The nanobody covers a surface of Tail protein X, from Chryseobacterium sp. 7, that is built around a strand near the target's N terminus. Beside that strand, the end of a helix and a nearby loop form a hydrophobic patch, bordered by the more polar C-terminal region. All structures and outcomes here are computational predictions, and none comes from an experiment.

Target sequence: MADTIQYITQDGERWDSISWKMYGTVREIPRLISANPQVPISERLKAGTVLVVPVLESYNLKTDKDQLPPWKQ

Starting nanobody: QVQLQESGGGLVQAGGSLRLSCAASERLSSLNAMGWFRQGPGKEREFAAAISLTEPLLYYADSVKGRFTISRDNDKNTVYLQMNSLKPDDTAVYYCAASRRSDPFRYSRLEAYDYWGQGTQVTVSS

The two are predicted to dock like this:
């Protein structure tokens, strides 16, 4: 059973900004894009676009040492 | 000392709809998340849905995704859970919860919430 996290975009939001906000890195952009194949590839997203935000194995970080997501630091 | 008051529970036939409300005793802007948990007969309390109050994030248990919608009304300090296509398995006491923690990957977890309401009964008959 996996809970779903949805991000509701504002007009003009970028994949890199969302990746940075959620994961603290732009390196997770491919993960975000892969989780949202229904979203057209675009530099900027239209307002109200619903993105699935994958939980990184960072929730395993509580069991795998001290790797916390950026907003927990 | 946030106080949460649930309302909107009741008896409904399968396939029907209900809207739950949770009024907070303070402005939603002072909280980081609000959510709904439910406890069915003989079951442990489980996550249903949550909303971040600081980021545009919504959270749904897989069992309710597509049927339940969480929303907020800042003017009324209230979060709503619209429950559609209800099934007998949705029968439970529904608890509203609130968090001041900054923990957006964990708002589906009981441990993220420090403030709880008393619950409202939802019964779905076949």
């Amino acid at each position: 059973m996996a809970d779903t996290i949805q991000y509701i975009t504002q007009d003009g939001e970028r994949w890199d900004s969302i990746s940075w906000k959620m994961y603290g890195t732009v390196r997770e952009i491919p993960r975000l894009i892969s989780a949202n194949p229904q979203v057209p590839i675009s530099e900027r997203l239209k307002a109200g676009t619903v993105l699935v935000v994958p939980v990184l194995e960072s929730y395993n970080l509580k069991t795998d040492k001290d790797q916390l997501p950026p907003w927990k630091q | 000392q946030v106080q949460l008051q649930e309302s909107g529970g009741g008896l409904v036939q399968a396939g029907g709809s209900l809207r739950l409300s949770c009024a907070a005793s303070e402005r939603l802007s002072s909280l980081n998340a609000m959510g709904w948990f439910r406890q069915g007969p003989g079951k442990e309390r489980e996550f249903a849905a949550a909303i971040s109050l600081t980021e545009p994030l919504l959270y749904y248990a897989d069992s309710v995704k597509g049927r339940f919608t969480i929303s907020r009304d800042n003017d009324k300090n209230t979060v709503y859970l619209q429950m559609n296509s209800l099934k007998p398995d949705d029968t439970a006491v529904y608890y509203c919860a609130a968090s001041r923690r900054s923990d957006p990957f964990r708002y589906s977890r009981l441990e993220a919430y420090d403030y709880w309401g008393q619950g409202t009964q939802v019964t779905v008959s076949s």

Residues are numbered sequentially along each chain, without an antibody numbering scheme. In the starting model, binder P56, L58 and Y60 form backbone hydrogen bonds with target I8, Q6 and T4, and binder E55 makes a salt bridge with target K21. From the binder's CDR3, F105 rests against target I5, M22, Y23, V53 and V55. Each mutant is made from, and compared with, the best design so far, called the reference.

## Mutant 1: Y59->N/D103->E

Binder Y59, in CDR2, lies against target I5, while D103, in CDR3, has no steady partner. In the predictions, Y59->N/D103->E appears to compromise binding, so the starting design remains the reference.

N59 only grazes target T4 and I5, and E103 only grazes target N60 and T63. Binder R106 gains contact with target N60, but binder F47, K65 and S108 lose their packing around target D3 and T4. Removing the ring may loosen this end of the interface, though the two mutations are not separated.

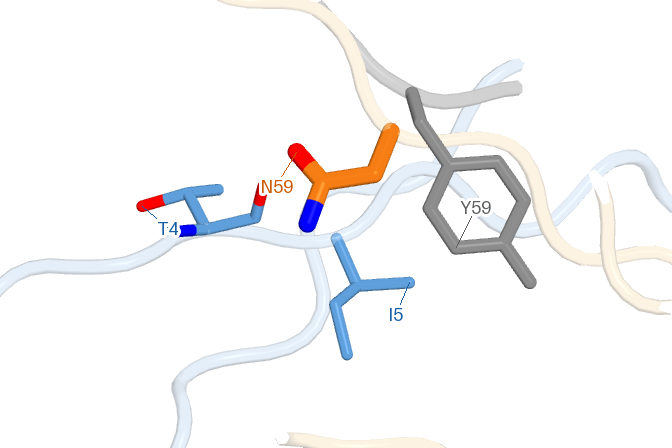
Binder Y59->N beside target T4 and I5, with the old side chain gray, the new one orange and target residues blue. Throughout, dashed lines are the polar contacts of just the one model drawn; the text counts only contacts that most of the models share.

## Mutant 2: Y59->F

This mutation keeps the binder ring that touches target I5 and removes only its hydroxyl. The change seems to hurt predicted binding and is dropped.

F59 still meets target I5, and binder D62 adds a backbone hydrogen bond with target A2. The contacts do not explain the loss.

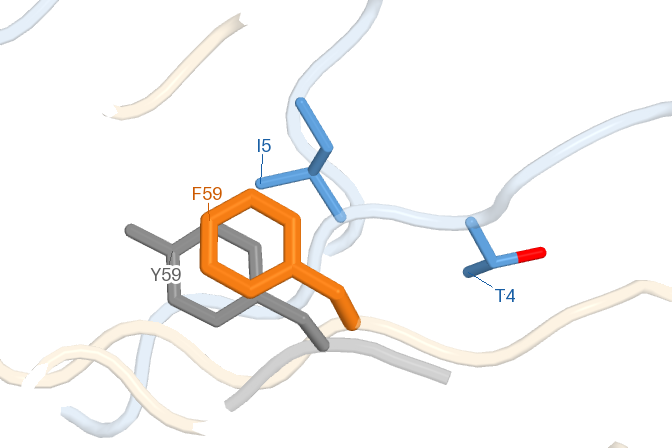
Binder Y59->F beside target T4 and I5.

## Mutant 3: S102->Y/P104->L/L110->E

Of these binder CDR3 residues, P104 brushes target I5, while S102 and L110 make no lasting contact. One would expect this mutant to bind the target more tightly than the reference, and all three mutations are carried forward.

Y102 reaches target K72, L104 settles against target M22, and E110 has no steady partner. Added packing at the hydrophobic patch and the C-terminal region is a plausible cause, but no single mutation can take the credit.

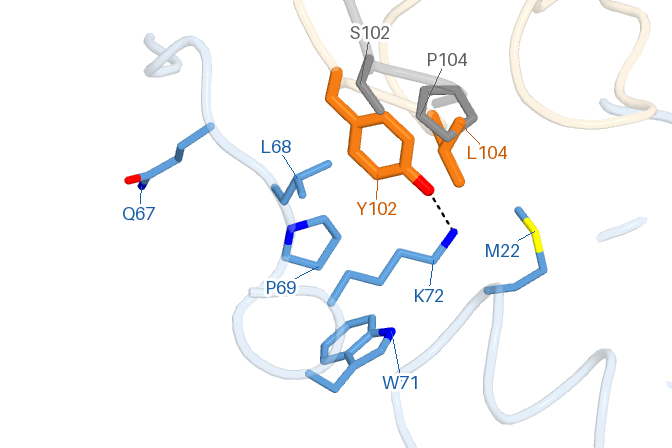
Binder S102->Y and P104->L with target M22, Q67, L68, P69, W71 and K72.

## Mutant 4: Y59->F

Binder Y59, still against target I5, loses its hydroxyl again, now in the new reference. In the model, Y59->F appears to compromise binding severely, and tyrosine stays.

F59 keeps the contact with target I5. The hydroxyl thus seems to matter in both backgrounds, although no contact shows why.

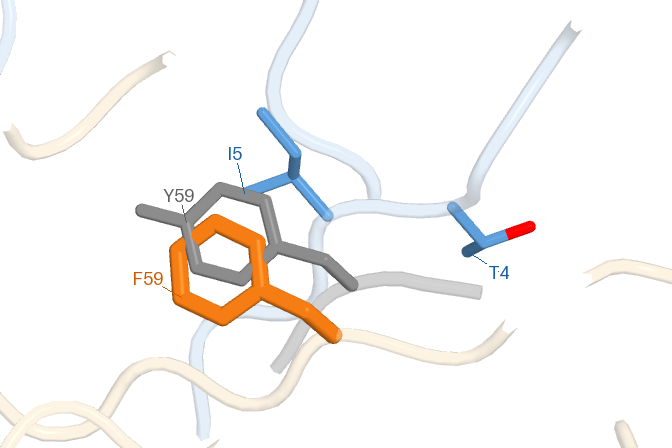
Binder Y59->F next to target T4 and I5.

## Mutant 5: N32->K/P56->V/S108->Y

Binder N32, in CDR1, has no steady contact. P56, in CDR2, lies against target Y7 and I8 and bonds to the I8 backbone, while S108, in CDR3, hydrogen-bonds to target D3. The combined change seems to hurt predicted binding badly and is discarded.

The mutant cannot be placed reliably on the target, so its contacts are unknown. Losing proline may relax the backbone that pairs with the target strand, or tyrosine may be too bulky beside target D3.

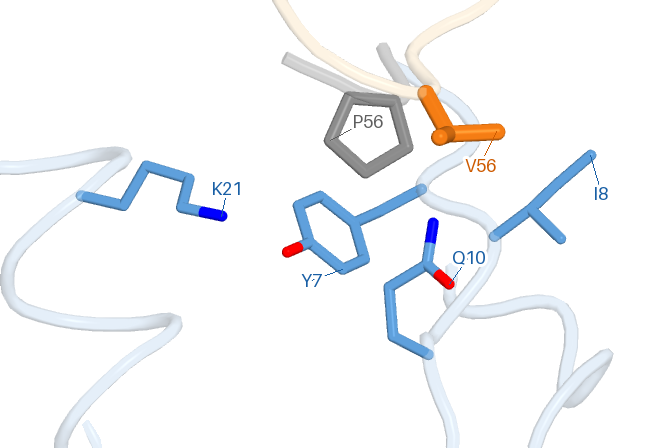
Binder P56->V with target Y7, I8, Q10 and K21.

## Mutant 6: Y59->I

A branched aliphatic side chain replaces the binder ring that rests on target I5. One would expect this mutant to bind more weakly than the reference, which is kept.

I59 also touches target I5, so a hydrophobic contact alone is apparently not enough. No mutant with asparagine, phenylalanine or isoleucine here matches its tyrosine parent, suggesting that both ring and hydroxyl count.

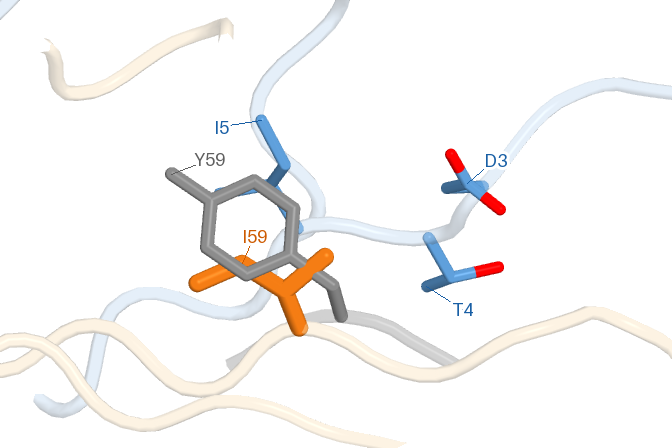
Binder Y59->I with target D3, T4 and I5.

## Mutant 7: R101->G/L104->G/R106->G

In the reference CDR3, R101 has no steady partner, L104 touches target M22, and R106 lies along target T63 and D64, forming a salt bridge with D64. By the computation, the three glycines appear to compromise binding greatly and are not kept.

No dependable bound arrangement emerges. Glycine removes side-chain contacts and frees the backbone, so the loop probably loses both packing and shape.

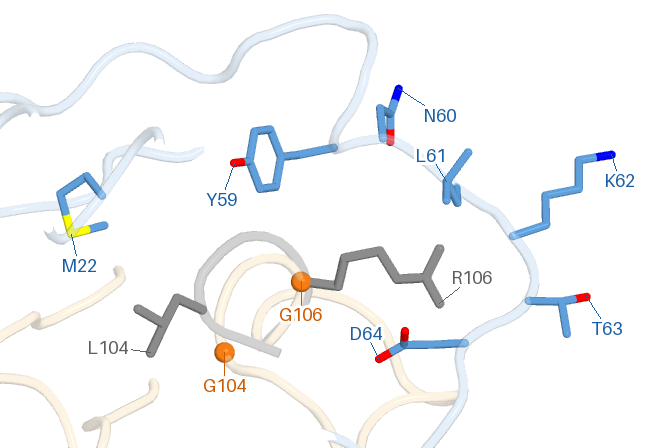
Binder R106->G and L104->G, laid onto the reference pose, with target M22 and Y59 through D64.

## Mutant 8: R106->N/S108->D/R109->S

Binder R106 pairs with target D64, S108 bonds to target D3, and R109 skims target N60. This change seems to hurt modelled binding greatly, and the reference stands.

N106 only brushes target N60, and S109 has no steady contact. D108 turns to target M1 and the A2 backbone, while binder F105 loses target V53. Removing two positive charges and adding a negative one plausibly suits the acidic target D3 and D64 poorly.

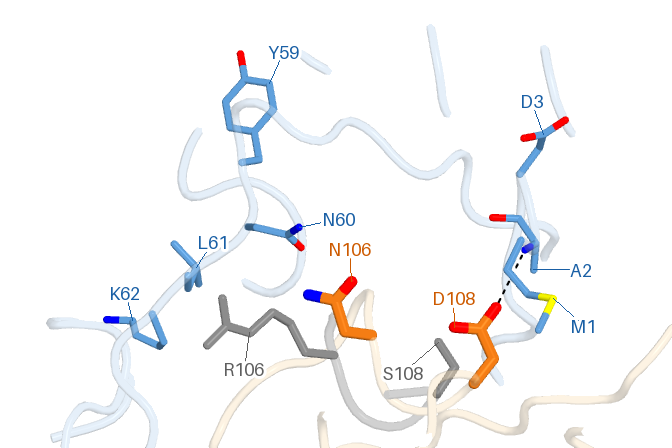
Binder R106->N and S108->D with target M1 through D3 and Y59 through K62.

## Mutant 9: R106->F

Here binder R106, with its contacts to target T63 and D64, changes alone. One would expect the mutant to bind about as tightly as the reference, and arginine is retained.

F106 lies against target T63 and gives up the salt bridge. That bridge therefore seems replaceable, and its loss alone is unlikely to explain mutants 7 and 8.

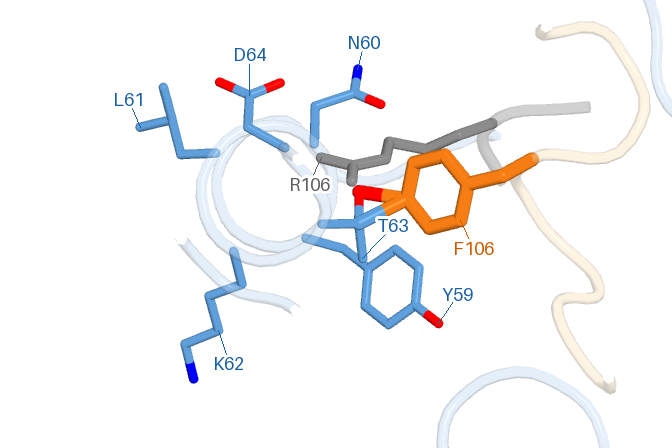
Binder R106->F with target Y59 through D64.

## Mutant 10: D103->F

In the reference, binder D103 sits close to target D64, which is also negatively charged. In the predictions, D103->F appears to boost binding, and this mutant becomes the reference.

F103 makes only glancing contact with target D64. The gain may therefore owe more to relief of charge repulsion than to new packing.

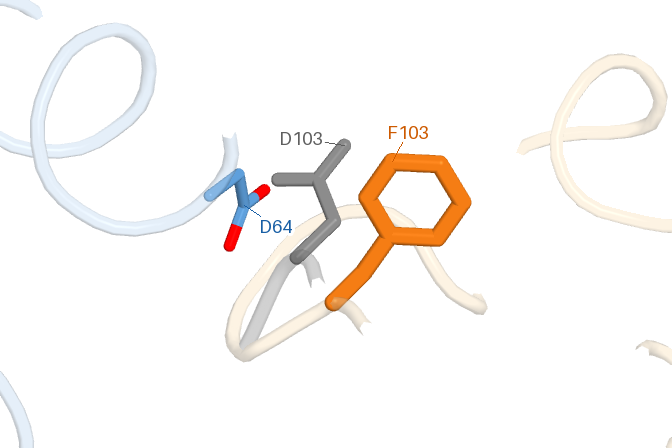
Binder D103->F beside target D64.

## Mutant 11: L104->Y

Binder L104 now touches target M22 and T63. The L104->Y change seems to hurt predicted binding, so leucine stays.

Y104 keeps target M22 but trades T63 for K21. The longer, stiffer ring may fit this edge of the hydrophobic patch less well than leucine does.

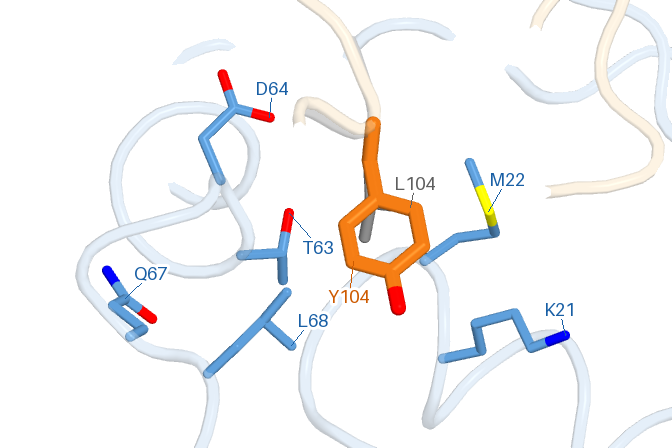
Binder L104->Y with target K21, M22, T63, D64, Q67 and L68.

## Mutant 12: F103->Y/L104->W/F105->Q

Binder F103 grazes target D64, and L104 touches target M22 and T63. F105 spans the hydrophobic patch and also reaches target N60 and T63. One would expect this mutant to bind far more weakly than the reference, and it is set aside.

Y103 rests on target D64, while W104 covers target M22, Y23 and V53 and bonds to the M22 backbone. Q105 retains only target V55 and adds a hydrogen bond to the target L56 backbone. These new contacts probably cannot repay the loss of a well-buried phenylalanine, though the effect of F105->Q is not isolated.

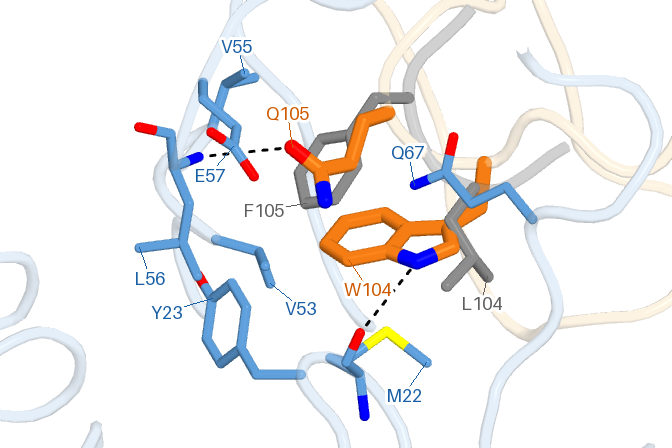
Binder F105->Q and L104->W with target M22, Y23, V53, V55 and L56.

## Mutant 13: F103->P

Proline replaces the binder ring that lightly touches target D64. In the model, F103->P appears to compromise binding severely and is dropped.

No trustworthy placement on the target is found. Since the old side chain touches so little, the likelier cause is that proline's restricted backbone distorts the loop carrying binder L104 and F105.

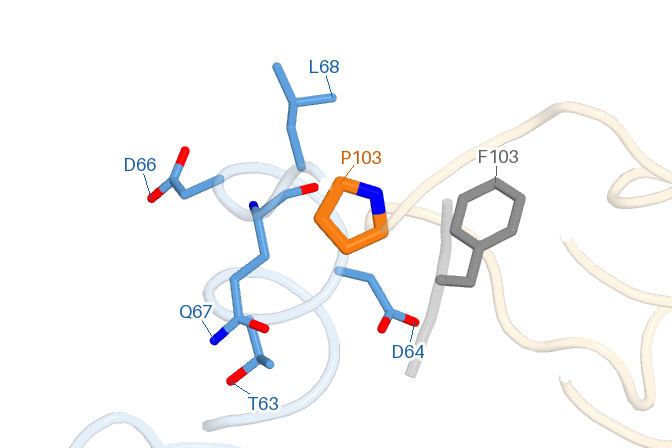
Binder F103->P, laid onto the reference pose, with target T63, D64, D66, Q67 and L68.

## Mutant 14: F103->S

The same binder phenylalanine, at the fringe of target D64, becomes a small polar residue. The change seems to hurt computed binding, leaving the reference as it is.

S103 has no steady contact, although binder F105 gains target Y59 and binder R106 gains target N60. Serine is uncharged too, so phenylalanine seems to offer something beyond charge removal, perhaps light packing or support for the loop.

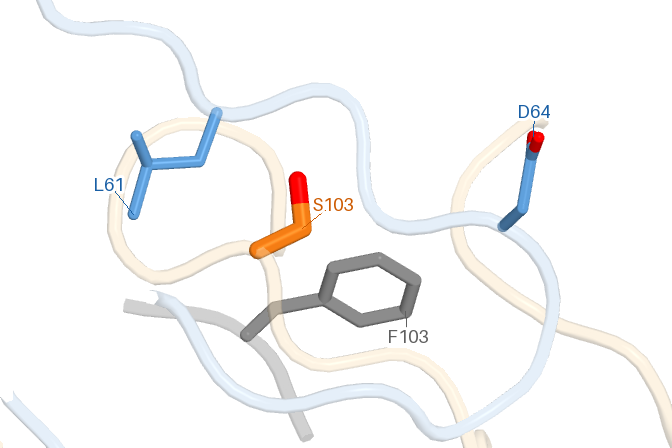
Binder F103->S with target L61 and D64.

## Mutant 15: F103->S/S108->N

Binder F103, near target D64, again becomes serine, while S108, hydrogen-bonded to target D3, becomes asparagine. One would expect this mutant to bind more tightly than the reference, and both mutations are carried forward.

S103 skims target D66 and Q67, N108 keeps the bond and packing with target D3, and binder F105 loses target N60. Because F103->S alone is unfavorable, the gain points to S108->N, at least in this background. The longer amide may meet target D3 with better geometry, though the kinds of contact are unchanged.

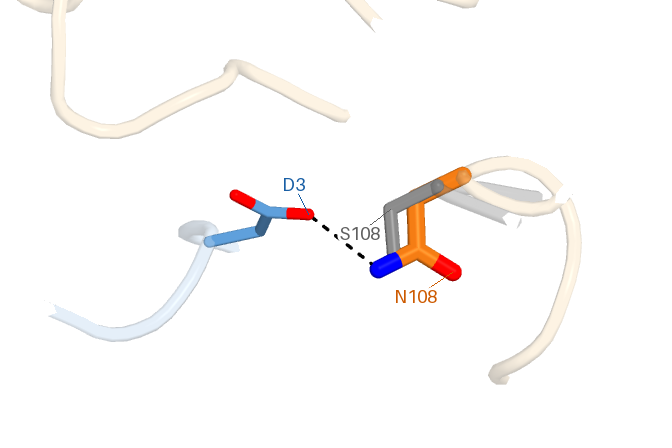
Binder S108->N beside target D3.

## Mutant 16: Y102->D

Binder Y102 now lies across target Q67, L68 and P69. In the predictions, Y102->D appears to compromise binding, and tyrosine is kept.

D102 only brushes target T63 and D64, while binder F105 picks up target Y59. The likely costs are the lost ring packing and a negative charge near target D64.

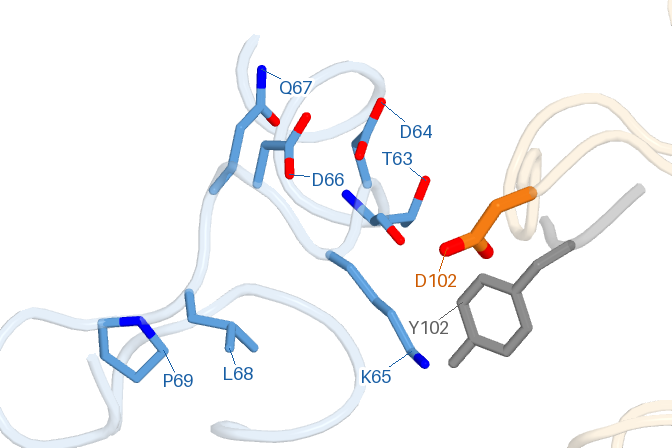
Binder Y102->D with target T63 through P69.

## What the target wants from a binder

The best design is mutant 15, which carries S102->Y/D103->S/P104->L/S108->N/L110->E relative to the start. It is predicted to bind far better than the starting nanobody, with a confidently modelled interface.

Final nanobody: QVQLQESGGGLVQAGGSLRLSCAASERLSSLNAMGWFRQGPGKEREFAAAISLTEPLLYYADSVKGRFTISRDNDKNTVYLQMNSLKPDDTAVYYCAASRRYSLFRYNREEAYDYWGQGTQVTVSS

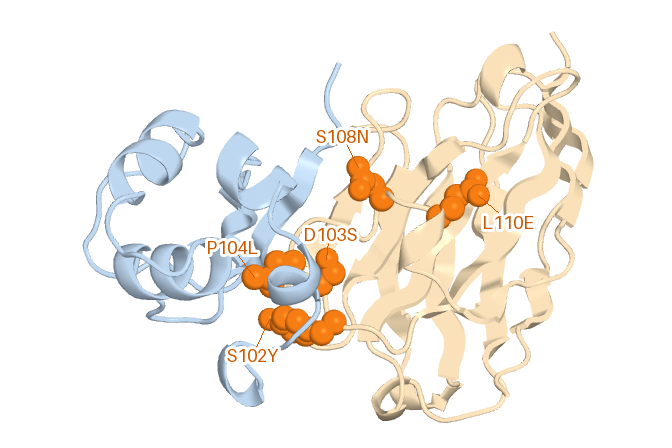
The whole final complex, with the target pale blue, the binder pale orange and side chains that differ from the start as orange spheres.

The predictions favor a binder that pairs its backbone with the target's N-terminal strand through P56, L58 and Y60, with E55 facing target K21. Over target I5, they prefer tyrosine at binder position 59 to every alternative tried. In CDR3, they favor F105 in the hydrophobic patch, leucine at 104 against target M22, and tyrosine at 102 across target Q67, L68 and P69. Position 108 does best with a neutral hydrogen-bond donor for target D3, particularly asparagine. Position 106 accepts arginine or phenylalanine, and position 103 takes phenylalanine, or serine when accompanied by N108.

The predictions disfavor acidic side chains close to target D3 or D64, large rings at binder position 104, and proline at 103. Mutants that fill CDR3 with glycine, or that replace P56 or F105, also fare poorly, although that evidence comes only from combined mutations.